# Binder design against a polymer-forming cytoskeletal protein

The target is a polymer-forming cytoskeletal family protein from Bacteriovoracales; the sequence shown may be one domain of it.

Target sequence: MAEYIEIKQQEFSFFGKGSSITGKFNLRGTTRLSSSVEGELTMTDSSDLTIETEGQFLGTINCHNVEIHGRFSGKINATGKVTIFPSAFVKGELIARSINIGPGASVNINGHTLEK

Starting binder, a 72-residue minibinder: ENYMKIIIPYIKELFKKGKLAGAEIVFLGEDYVLQIFQLKNGKEELHLLDPNDPLEEINKKMKEFVEKILKQ

This is the structural model for those sequences.
Amino acid sequence: MAEYIEIKQQEFSFFGKGSSITGKFNLRGTTRLSSSVEGELTMTDSSDLTIETEGQFLGTINCHNVEIHGRFSGKINATGKVTIFPSAFVKGELIARSINIGPGASVNINGHTLEK
Amino acid sequence: ENYMKIIIPYIKELFKKGKLAGAEIVFLGEDYVLQIFQLKNGKEELHLLDPNDPLEEINKKMKEFVEKILKQ
């Protein structure tokens, strides 16, 4: 039996401000993260995922597109584009169709888009 | 061998020197990595990288490309 949180709001999903949350999350619909989240997050549709400026994520993200304004460390498996904004700090491995990097972003990326 | 560790510092240098409005890295299978540089002067410059080249060759080609942009 898998544990997950499903939020069926049309406009957003969020995790509480000022909180640290650990778990496995299966989300749909436009999602914004403004808190500290650790674990595995899977977007079950092709909705945009945004790590807001005050958000932090540690672990694995599975998504289509993701915008990173805040902090990320770990692995992203994106079927589309990863956009890294000027305020962002990104460390780890990014698998994506493309990676867009804005001015001033702090990026320390290992790996590549395809296995072998 | 991680060519990303070579190209990211060059991209950061171009941002620091005020030449870029944006950069995009497009991964085209195992054979090509396309870099799209949106320059602040309105131009778009493309650099095609062979990820199977030796890292020394990748660095040399990136350096030459970056020098070309810095002269614009």
């Amino acid at each position: 039996m898998a544990e997950y949180i499903e939020i069926k709001q049309q406009e957003f999903s969020f995790f509480g401000k000022g909180s640290s949350i650990t778990g496995k999350f299966n989300l749909r619909g436009t999602t914004r993260l403004s808190s500290s989240v650790e674990g595995e997050l899977t977007m079950t549709d092709s909705s945009d995922l945004t790590i807001e400026t005050e958000g932090q994520f540690l672990g694995t993200i599975n998504c289509h597109n993701v915008e990173i304004h805040g902090r990320f460390s770990g692995k992203i498996n994106a079927t589309g584009k990863v956009t890294i904004f000027p305020s962002a700090f990104v460390k780890g491995e990014l698998i994506a169709r493309s990676i867009n990097i804005g001015p001033g972003a702090s990026v320390n990326i290992n790996g590549h888009t395809l296995e072998k | 061998e991680n060519y990303m560790k070579i190209i990211i510092p060059y991209i950061k240098e171009l941002f620091k020197k005020g030449k870029l409005a944006g950069a995009e890295i497009v991964f085209l299978g195992e054979d090509y990595v396309l870099q799209i540089f949106q320059l602040k002067n309105g131009k778009e410059e493309l650099h095609l990288l062979d990820p199977n080249d030796p890292l020394e060759e990748i660095n040399k080609k990136m350096k030459e490309f970056v020098e070309k942009i810095l002269k614009q």

Every structure and outcome below was computed, not measured, so real binding could turn out differently from what the models predict.

## F to H at position 15, I to W at position 25

This variant changed F to H at position 15 and I to W at position 25, and it ranked far lower than the baseline, which here was the starting design. The baseline stayed in place. Binder F15, on the first helix, had packed against target I101, G102 and P103. Binder I25, on the first strand, had paired backbone to backbone with target I99. The model did not settle on a dependable placement for the variant, so its new contacts can't be read. Tryptophan is much bulkier than isoleucine and histidine more polar than phenylalanine, and either may have hurt; the two changes were not separated.

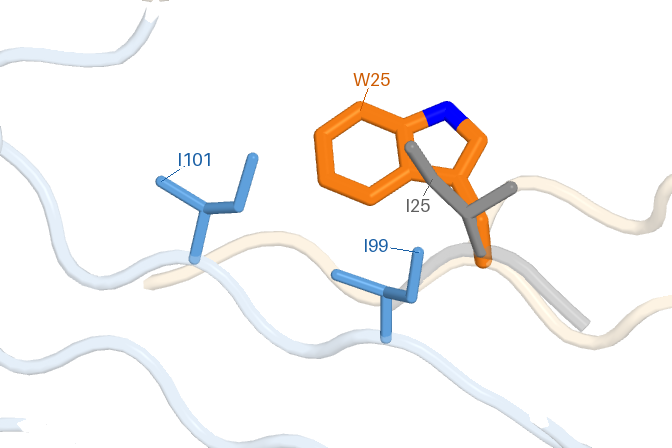
Close-up of I to W at position 25, with the old side chain in gray, the new one in orange and target residues I99 and I101 in blue. These views use one predicted model apiece and draw its polar contacts as dashes; the text follows the consensus of the predictions, so the two can differ.

## K to E at position 5, A to H at position 23

With K to E at position 5 on the first helix and A to H at position 23 on the first strand, the variant was predicted to bind more weakly than the baseline, which was kept. Binder K5 had only grazed target N110. Binder A23 had a closer role, its backbone hydrogen-bonding with the backbone of target I101. No trustworthy pose came out for the variant, so it is unclear whether that pairing survived. One possible reason is size, since histidine is far larger than alanine, but the charge reversal at position 5 came along with it and may share the blame.

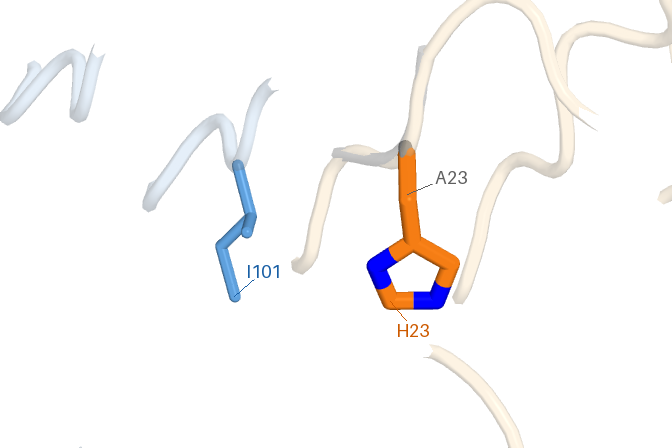
Close-up of A to H at position 23, with target residue I101.

## V to Q at position 26, F to L at position 27

Changing V to Q at position 26 and F to L at position 27, neighbors on the first strand, made a poorer predicted binder, and the baseline was unchanged. Binder V26 had packed on target S98. Binder F27 had done more: its backbone paired with that of target R97, while its ring lay against target I99 and T113. The variant's own placement was too uncertain to show what replaced these contacts. Leucine is hydrophobic but lacks the flat aromatic ring, which may have cost some contact with I99 and T113. The polar glutamine next door could also have contributed.

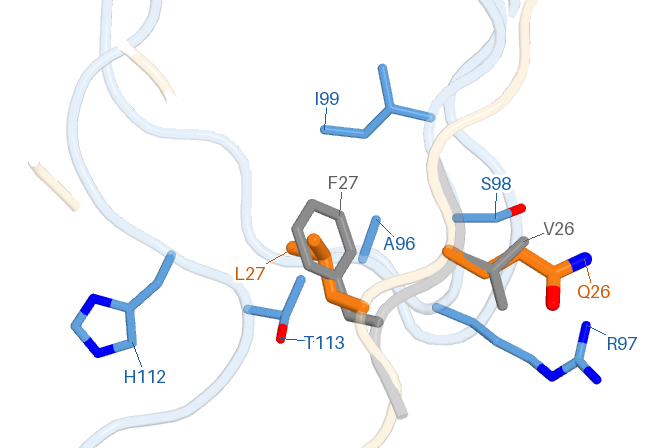
Close-up of F to L at position 27 and V to Q at position 26, the variant laid onto the earlier design's pose, with target residues A96, R97, S98, I99, H112 and T113.

## F to Y at position 15

The single change F to Y at position 15 ranked higher than the baseline and became the new one. On the binder's first helix, Y15 kept all the packing that F15 had made against target I101, G102 and P103. It also gained a hydrogen bond from its side chain to the backbone of target I101. Since nothing else was altered, the gain belongs to this change. The likely reason is that tyrosine keeps the aromatic ring and adds a polar hydroxyl group that found a partner.

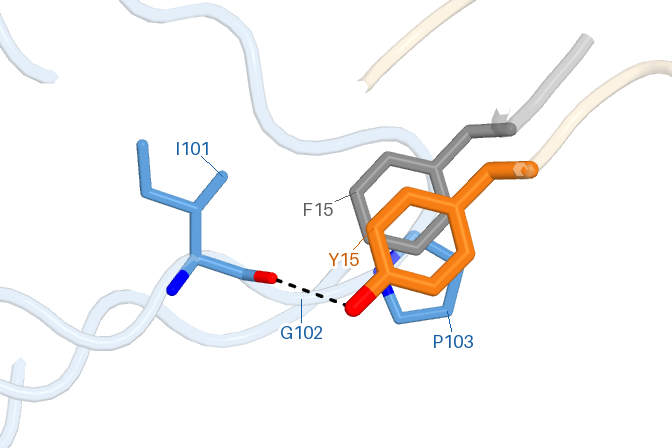
Close-up of F to Y at position 15, with target residues I101, G102 and P103.

## M to Y at position 4, I to Q at position 25

This variant combined M to Y at position 4 with I to Q at position 25 and was predicted to bind worse, so the baseline with Y15 stood. On the first helix, binder Y4 packed on target I109 and G111 just as M4 had. On the first strand, Q25 kept the backbone pairing with target I99. The differences appeared elsewhere: binder I8 no longer packed on target I109, while binder E24 newly touched target N100. Losing the hydrophobic contact at I8 may have mattered, though the contacts don't show which change caused it.

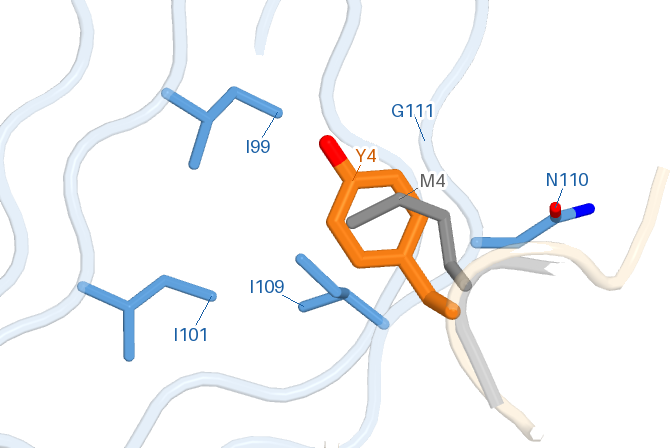
Close-up of M to Y at position 4, with target residues I99, I101, I109, N110 and G111.

## A to S at position 23

A to S at position 23 left the predicted ranking about where it was, and the baseline kept its alanine. The backbone pairing between this first-strand residue and target I101 was preserved. Binder S23 added a hydrogen bond from its side chain to the backbone of I101, and its own backbone gained one to target N100. On paper that is a richer set of contacts, yet it brought no predicted gain. Perhaps the small polar side chain gave up about as much in shedding water as it won in bonding.

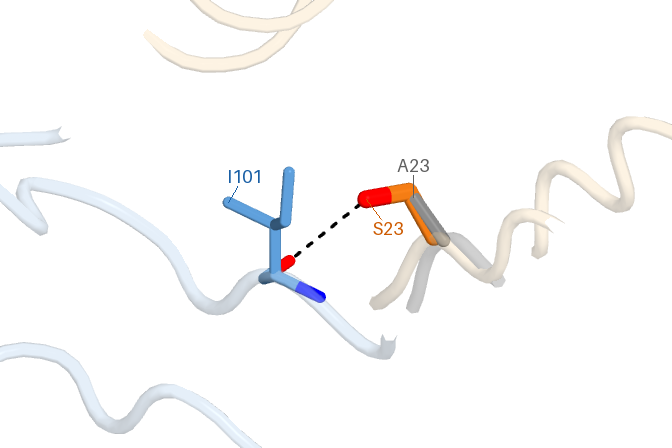
Close-up of A to S at position 23, with target residue I101.

## Y to K at position 3, A to L at position 23, I to K at position 25

Y to K at position 3, A to L at position 23 and I to K at position 25 were tried together, and the variant ranked far lower than the baseline, which did not move. Binder Y3, near the start of the first helix, had made only light contact with target G111 and H112. Binder A23 and I25 had each paired through the backbone with the target strand, at I101 and I99. The model could not place this variant reliably. Two added positive charges and a larger side chain at position 23 are all plausible causes, and nothing here tells them apart.

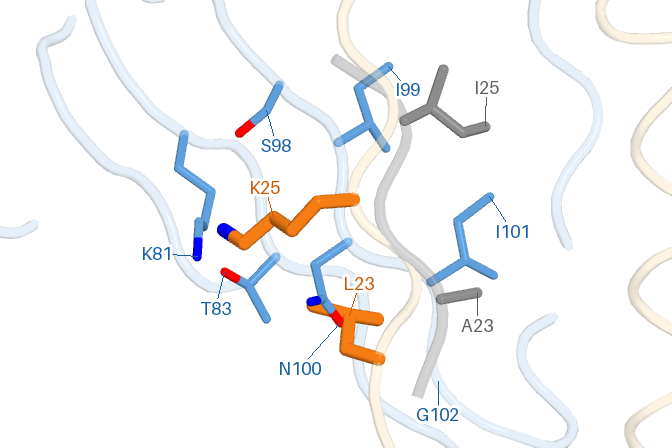
Close-up of I to K at position 25 and A to L at position 23, the variant laid onto the earlier design's pose, with target residues K81, T83, S98, I99, N100, I101 and G102.

## E to M at position 24

Changed alone, E to M at position 24 was predicted to bind more weakly, and the baseline retained its glutamate. Binder E24, on the first strand, had formed a salt bridge with target K81 and a hydrogen bond to target S98, as well as packing on S98. Binder M24 kept only the packing. Elsewhere, binder K12 newly packed on target V107, which did not make up the difference. The probable reason is charge: methionine has none to offer the positive K81.

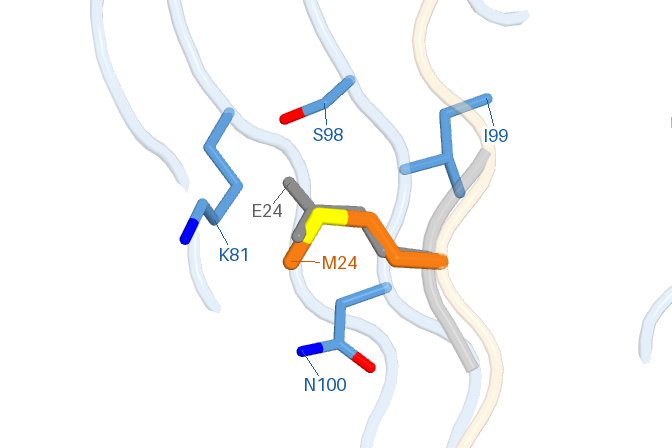
Close-up of E to M at position 24, with target residues K81, S98, I99 and N100.

## Y to W at position 15, E to Y at position 30

Y to W at position 15 and E to Y at position 30 together gave a far poorer predicted binder, so Y15 and E30 both remained in the baseline. Binder W15 lost the side-chain hydrogen bond to the backbone of target I101 and no longer packed on I101. It rested on target G102, P103 and G104 instead. In the loop after the first strand, binder E30 had packed on target T113, whereas Y30 packed on target E115 and K116. Tryptophan's greater bulk may have pushed it off I101, but the shift at position 30 could have hurt as well.

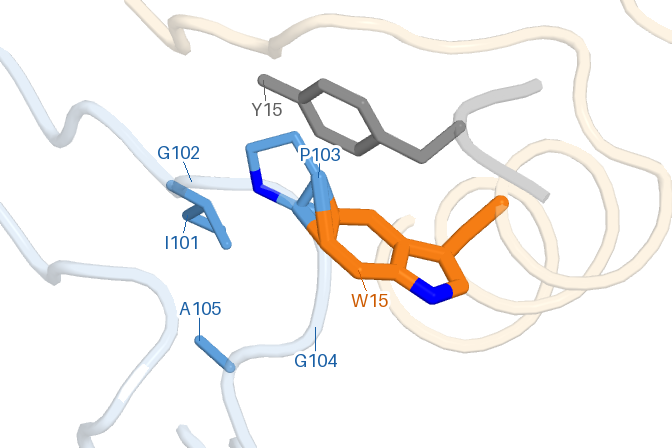
Close-up of Y to W at position 15, with target residues I101, G102, P103, G104 and A105.

## E to K at position 1, Y to L at position 3, F to M at position 27

The variant with E to K at position 1, Y to L at position 3 and F to M at position 27 ranked lower, and the baseline carried on unchanged. Binder M27 kept its backbone pairing with target R97 and packed on that residue, but the ring's contacts with target I99, G111, H112 and T113 were gone. Binder L3 lost the light touch that Y3 had on target G111 and H112, and K1 still only brushed G111. The loss of the aromatic ring at position 27 is the largest visible difference and a likely reason, though not an isolated one.

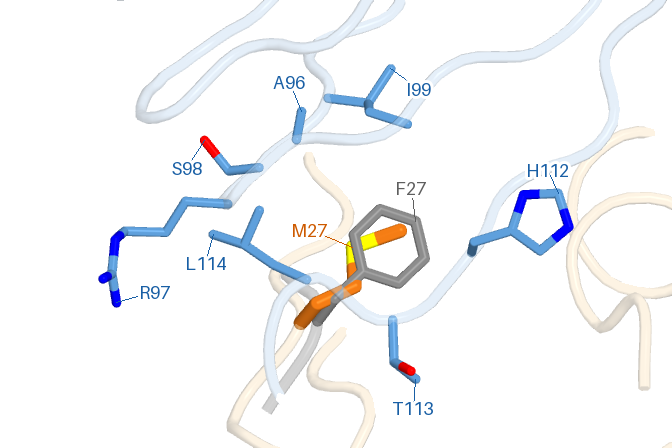
Close-up of F to M at position 27, with target residues A96, R97, S98, I99, H112, T113 and L114.

## Y to F at position 3, K to N at position 5

Y to F at position 3 and K to N at position 5, both on the first helix, produced a better predicted binder, and both were carried into the new baseline. The visible contacts hardly moved. Binder F3 stayed near target G111 but drew away from H112, and binder N5 lay close to target N108, I109 and N110, as K5 had. These contacts don't explain the gain, and the pair was not split, so neither change can be credited alone.

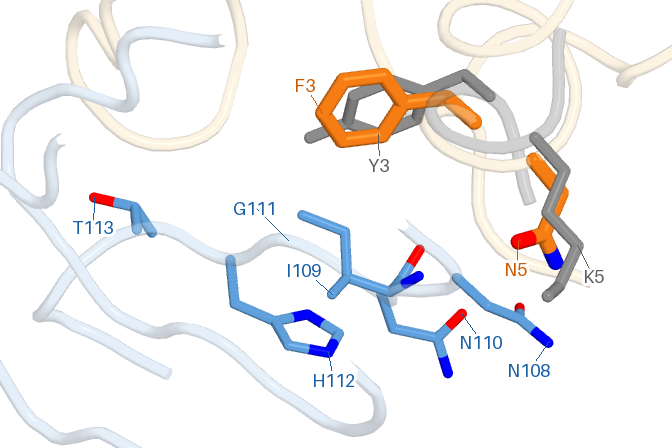
Close-up of K to N at position 5 and Y to F at position 3, with target residues N108, I109, N110, G111, H112 and T113.

## E to P at position 30, Q to P at position 35, D to N at position 50

E to P at position 30, Q to P at position 35 and D to N at position 50 were made together, and this variant was predicted to bind more tightly, so all three joined the baseline. Only position 30 sat at the interface. There, binder P30 made a backbone hydrogen bond to target T113, where E30 had merely been near T113 and E115. Around it, F3 now packed on target G111 and F27 on target R97, while V26 lost its packing on S98 and F27 its packing on G111. Proline is rigid and may have steadied the loop, but positions 35 and 50, away from the target, could have helped too.

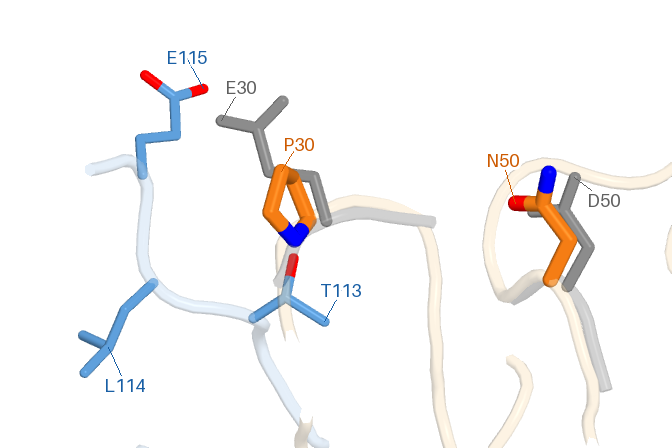
Close-up of E to P at position 30 and D to N at position 50, with target residues T113, L114 and E115.

## G to S at position 22

G to S at position 22 ranked level with the baseline, which kept its glycine. This residue is on the first strand, next to A23, yet neither the glycine nor the serine held any steady contact with the target. A small change to a side chain that doesn't reach the target fits the lack of effect.

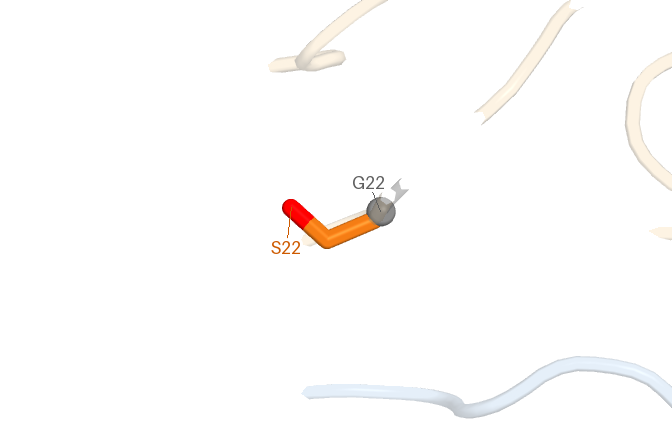
Close-up of G to S at position 22, where no target residue is close enough to be drawn.

## I to Q at position 25, G to N at position 29, P to T at position 51

I to Q at position 25, G to N at position 29 and P to T at position 51 made a variant predicted to bind far worse, and none of the three was kept. Binder Q25 again held the backbone pairing with target I99, so that bond's loss can't be the cause. Binder N29 packed on target K116, and F27 gained packing on S98. Against that, T51 lost the light contact P51 had with target T113, and F3 came off G111. Swapping a hydrophobic isoleucine for a polar glutamine may be part of the reason, but three changes were mixed.

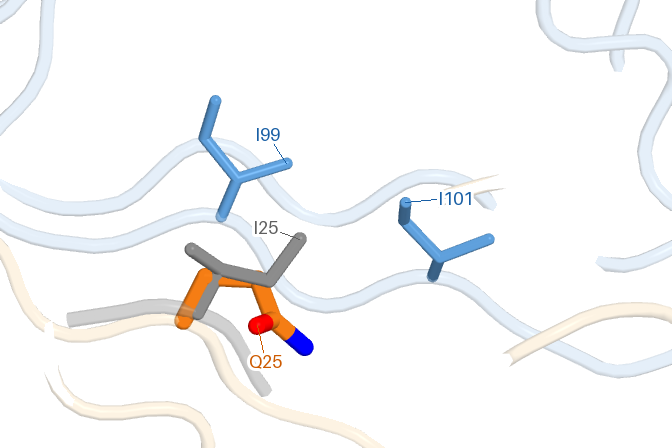
Close-up of I to Q at position 25, with target residues I99 and I101.

## K to V at position 12, L to K at position 46

K to V at position 12 and L to K at position 46 ranked higher together, and both entered the baseline. The contacts alone would not have suggested this. On the first helix, binder K12 had used its side chain to hydrogen-bond to the backbone of target V107, and V12 had no steady contact at all. Position 46, on the third strand, touched the target neither before nor after. The gain may come from within the binder itself, but the contacts leave it unexplained.

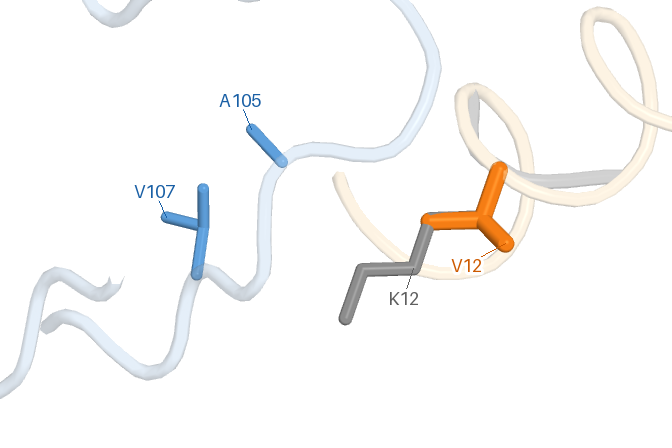
Close-up of K to V at position 12, with target residues A105 and V107.

## F to L at position 37

F to L at position 37 made no real difference to the predicted binding, and the baseline kept F37. The residue lies on the second strand and had no steady contact with the target in either form. Both side chains are hydrophobic, which may be why the swap was tolerated.

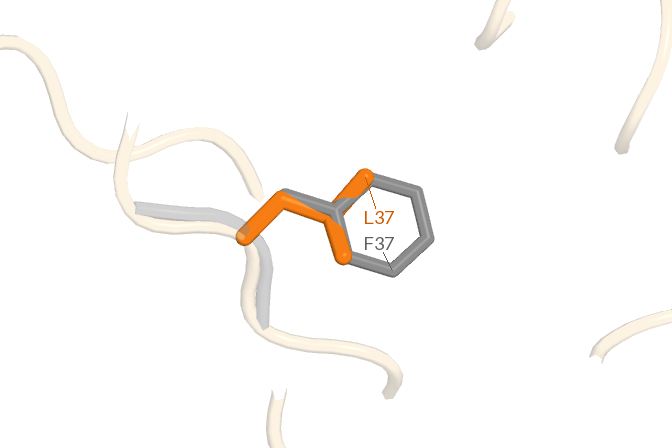
Close-up of F to L at position 37, where no target residue is close enough to be drawn.

## The final design

The best design overall was the baseline carrying F3, N5, V12, Y15, P30, P35, K46 and N50. It ranked far higher than the starting design.

Final binder sequence: ENFMNIIIPYIVELYKKGKLAGAEIVFLGPDYVLPIFQLKNGKEEKHLLNPNDPLEEINKKMKEFVEKILKQ

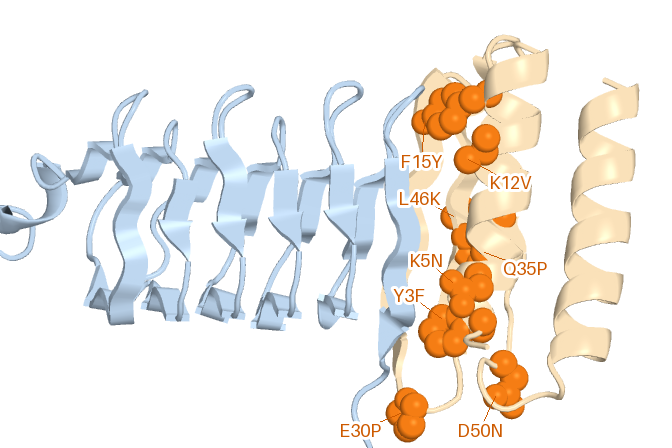
The whole final complex, with the target in pale blue, the binder in pale orange and the side chains that differ from the start as orange spheres.

## What this target wants from a binder

The predictions favor a binder whose first strand pairs with the target strand through A23, I25 and F27, opposite target I101, I99 and R97. Position 23 is best kept small: serine matched alanine, while histidine and leucine appeared only in poorer combinations. Position 25 favors isoleucine, since tryptophan, lysine and glutamine all came with losses, though never alone. Position 27 favors phenylalanine; leucine and methionine both accompanied weaker predictions, again in mixed variants.

Two lessons rest on single changes. Position 24 wants a negative charge to meet target K81, and position 15 favors tyrosine over phenylalanine, for packing on I101, G102 and P103 plus a hydrogen bond to the I101 backbone. Histidine and tryptophan at 15 fared far worse, but in company.

On the first helix, M4 and I8 offer hydrophobic contact to target I109, with I8 also reaching I101 and V107. Phenylalanine at position 3 and proline at position 30 belong to favored combinations, so their own shares remain open. The success of V12 also warns that dropping a visible hydrogen bond need not weaken the predicted binding.

What the predictions advise against is placing bulky or charged side chains along the pairing strand at positions 23 and 25, removing the charge at 24, or trading away the aromatic ring at 27.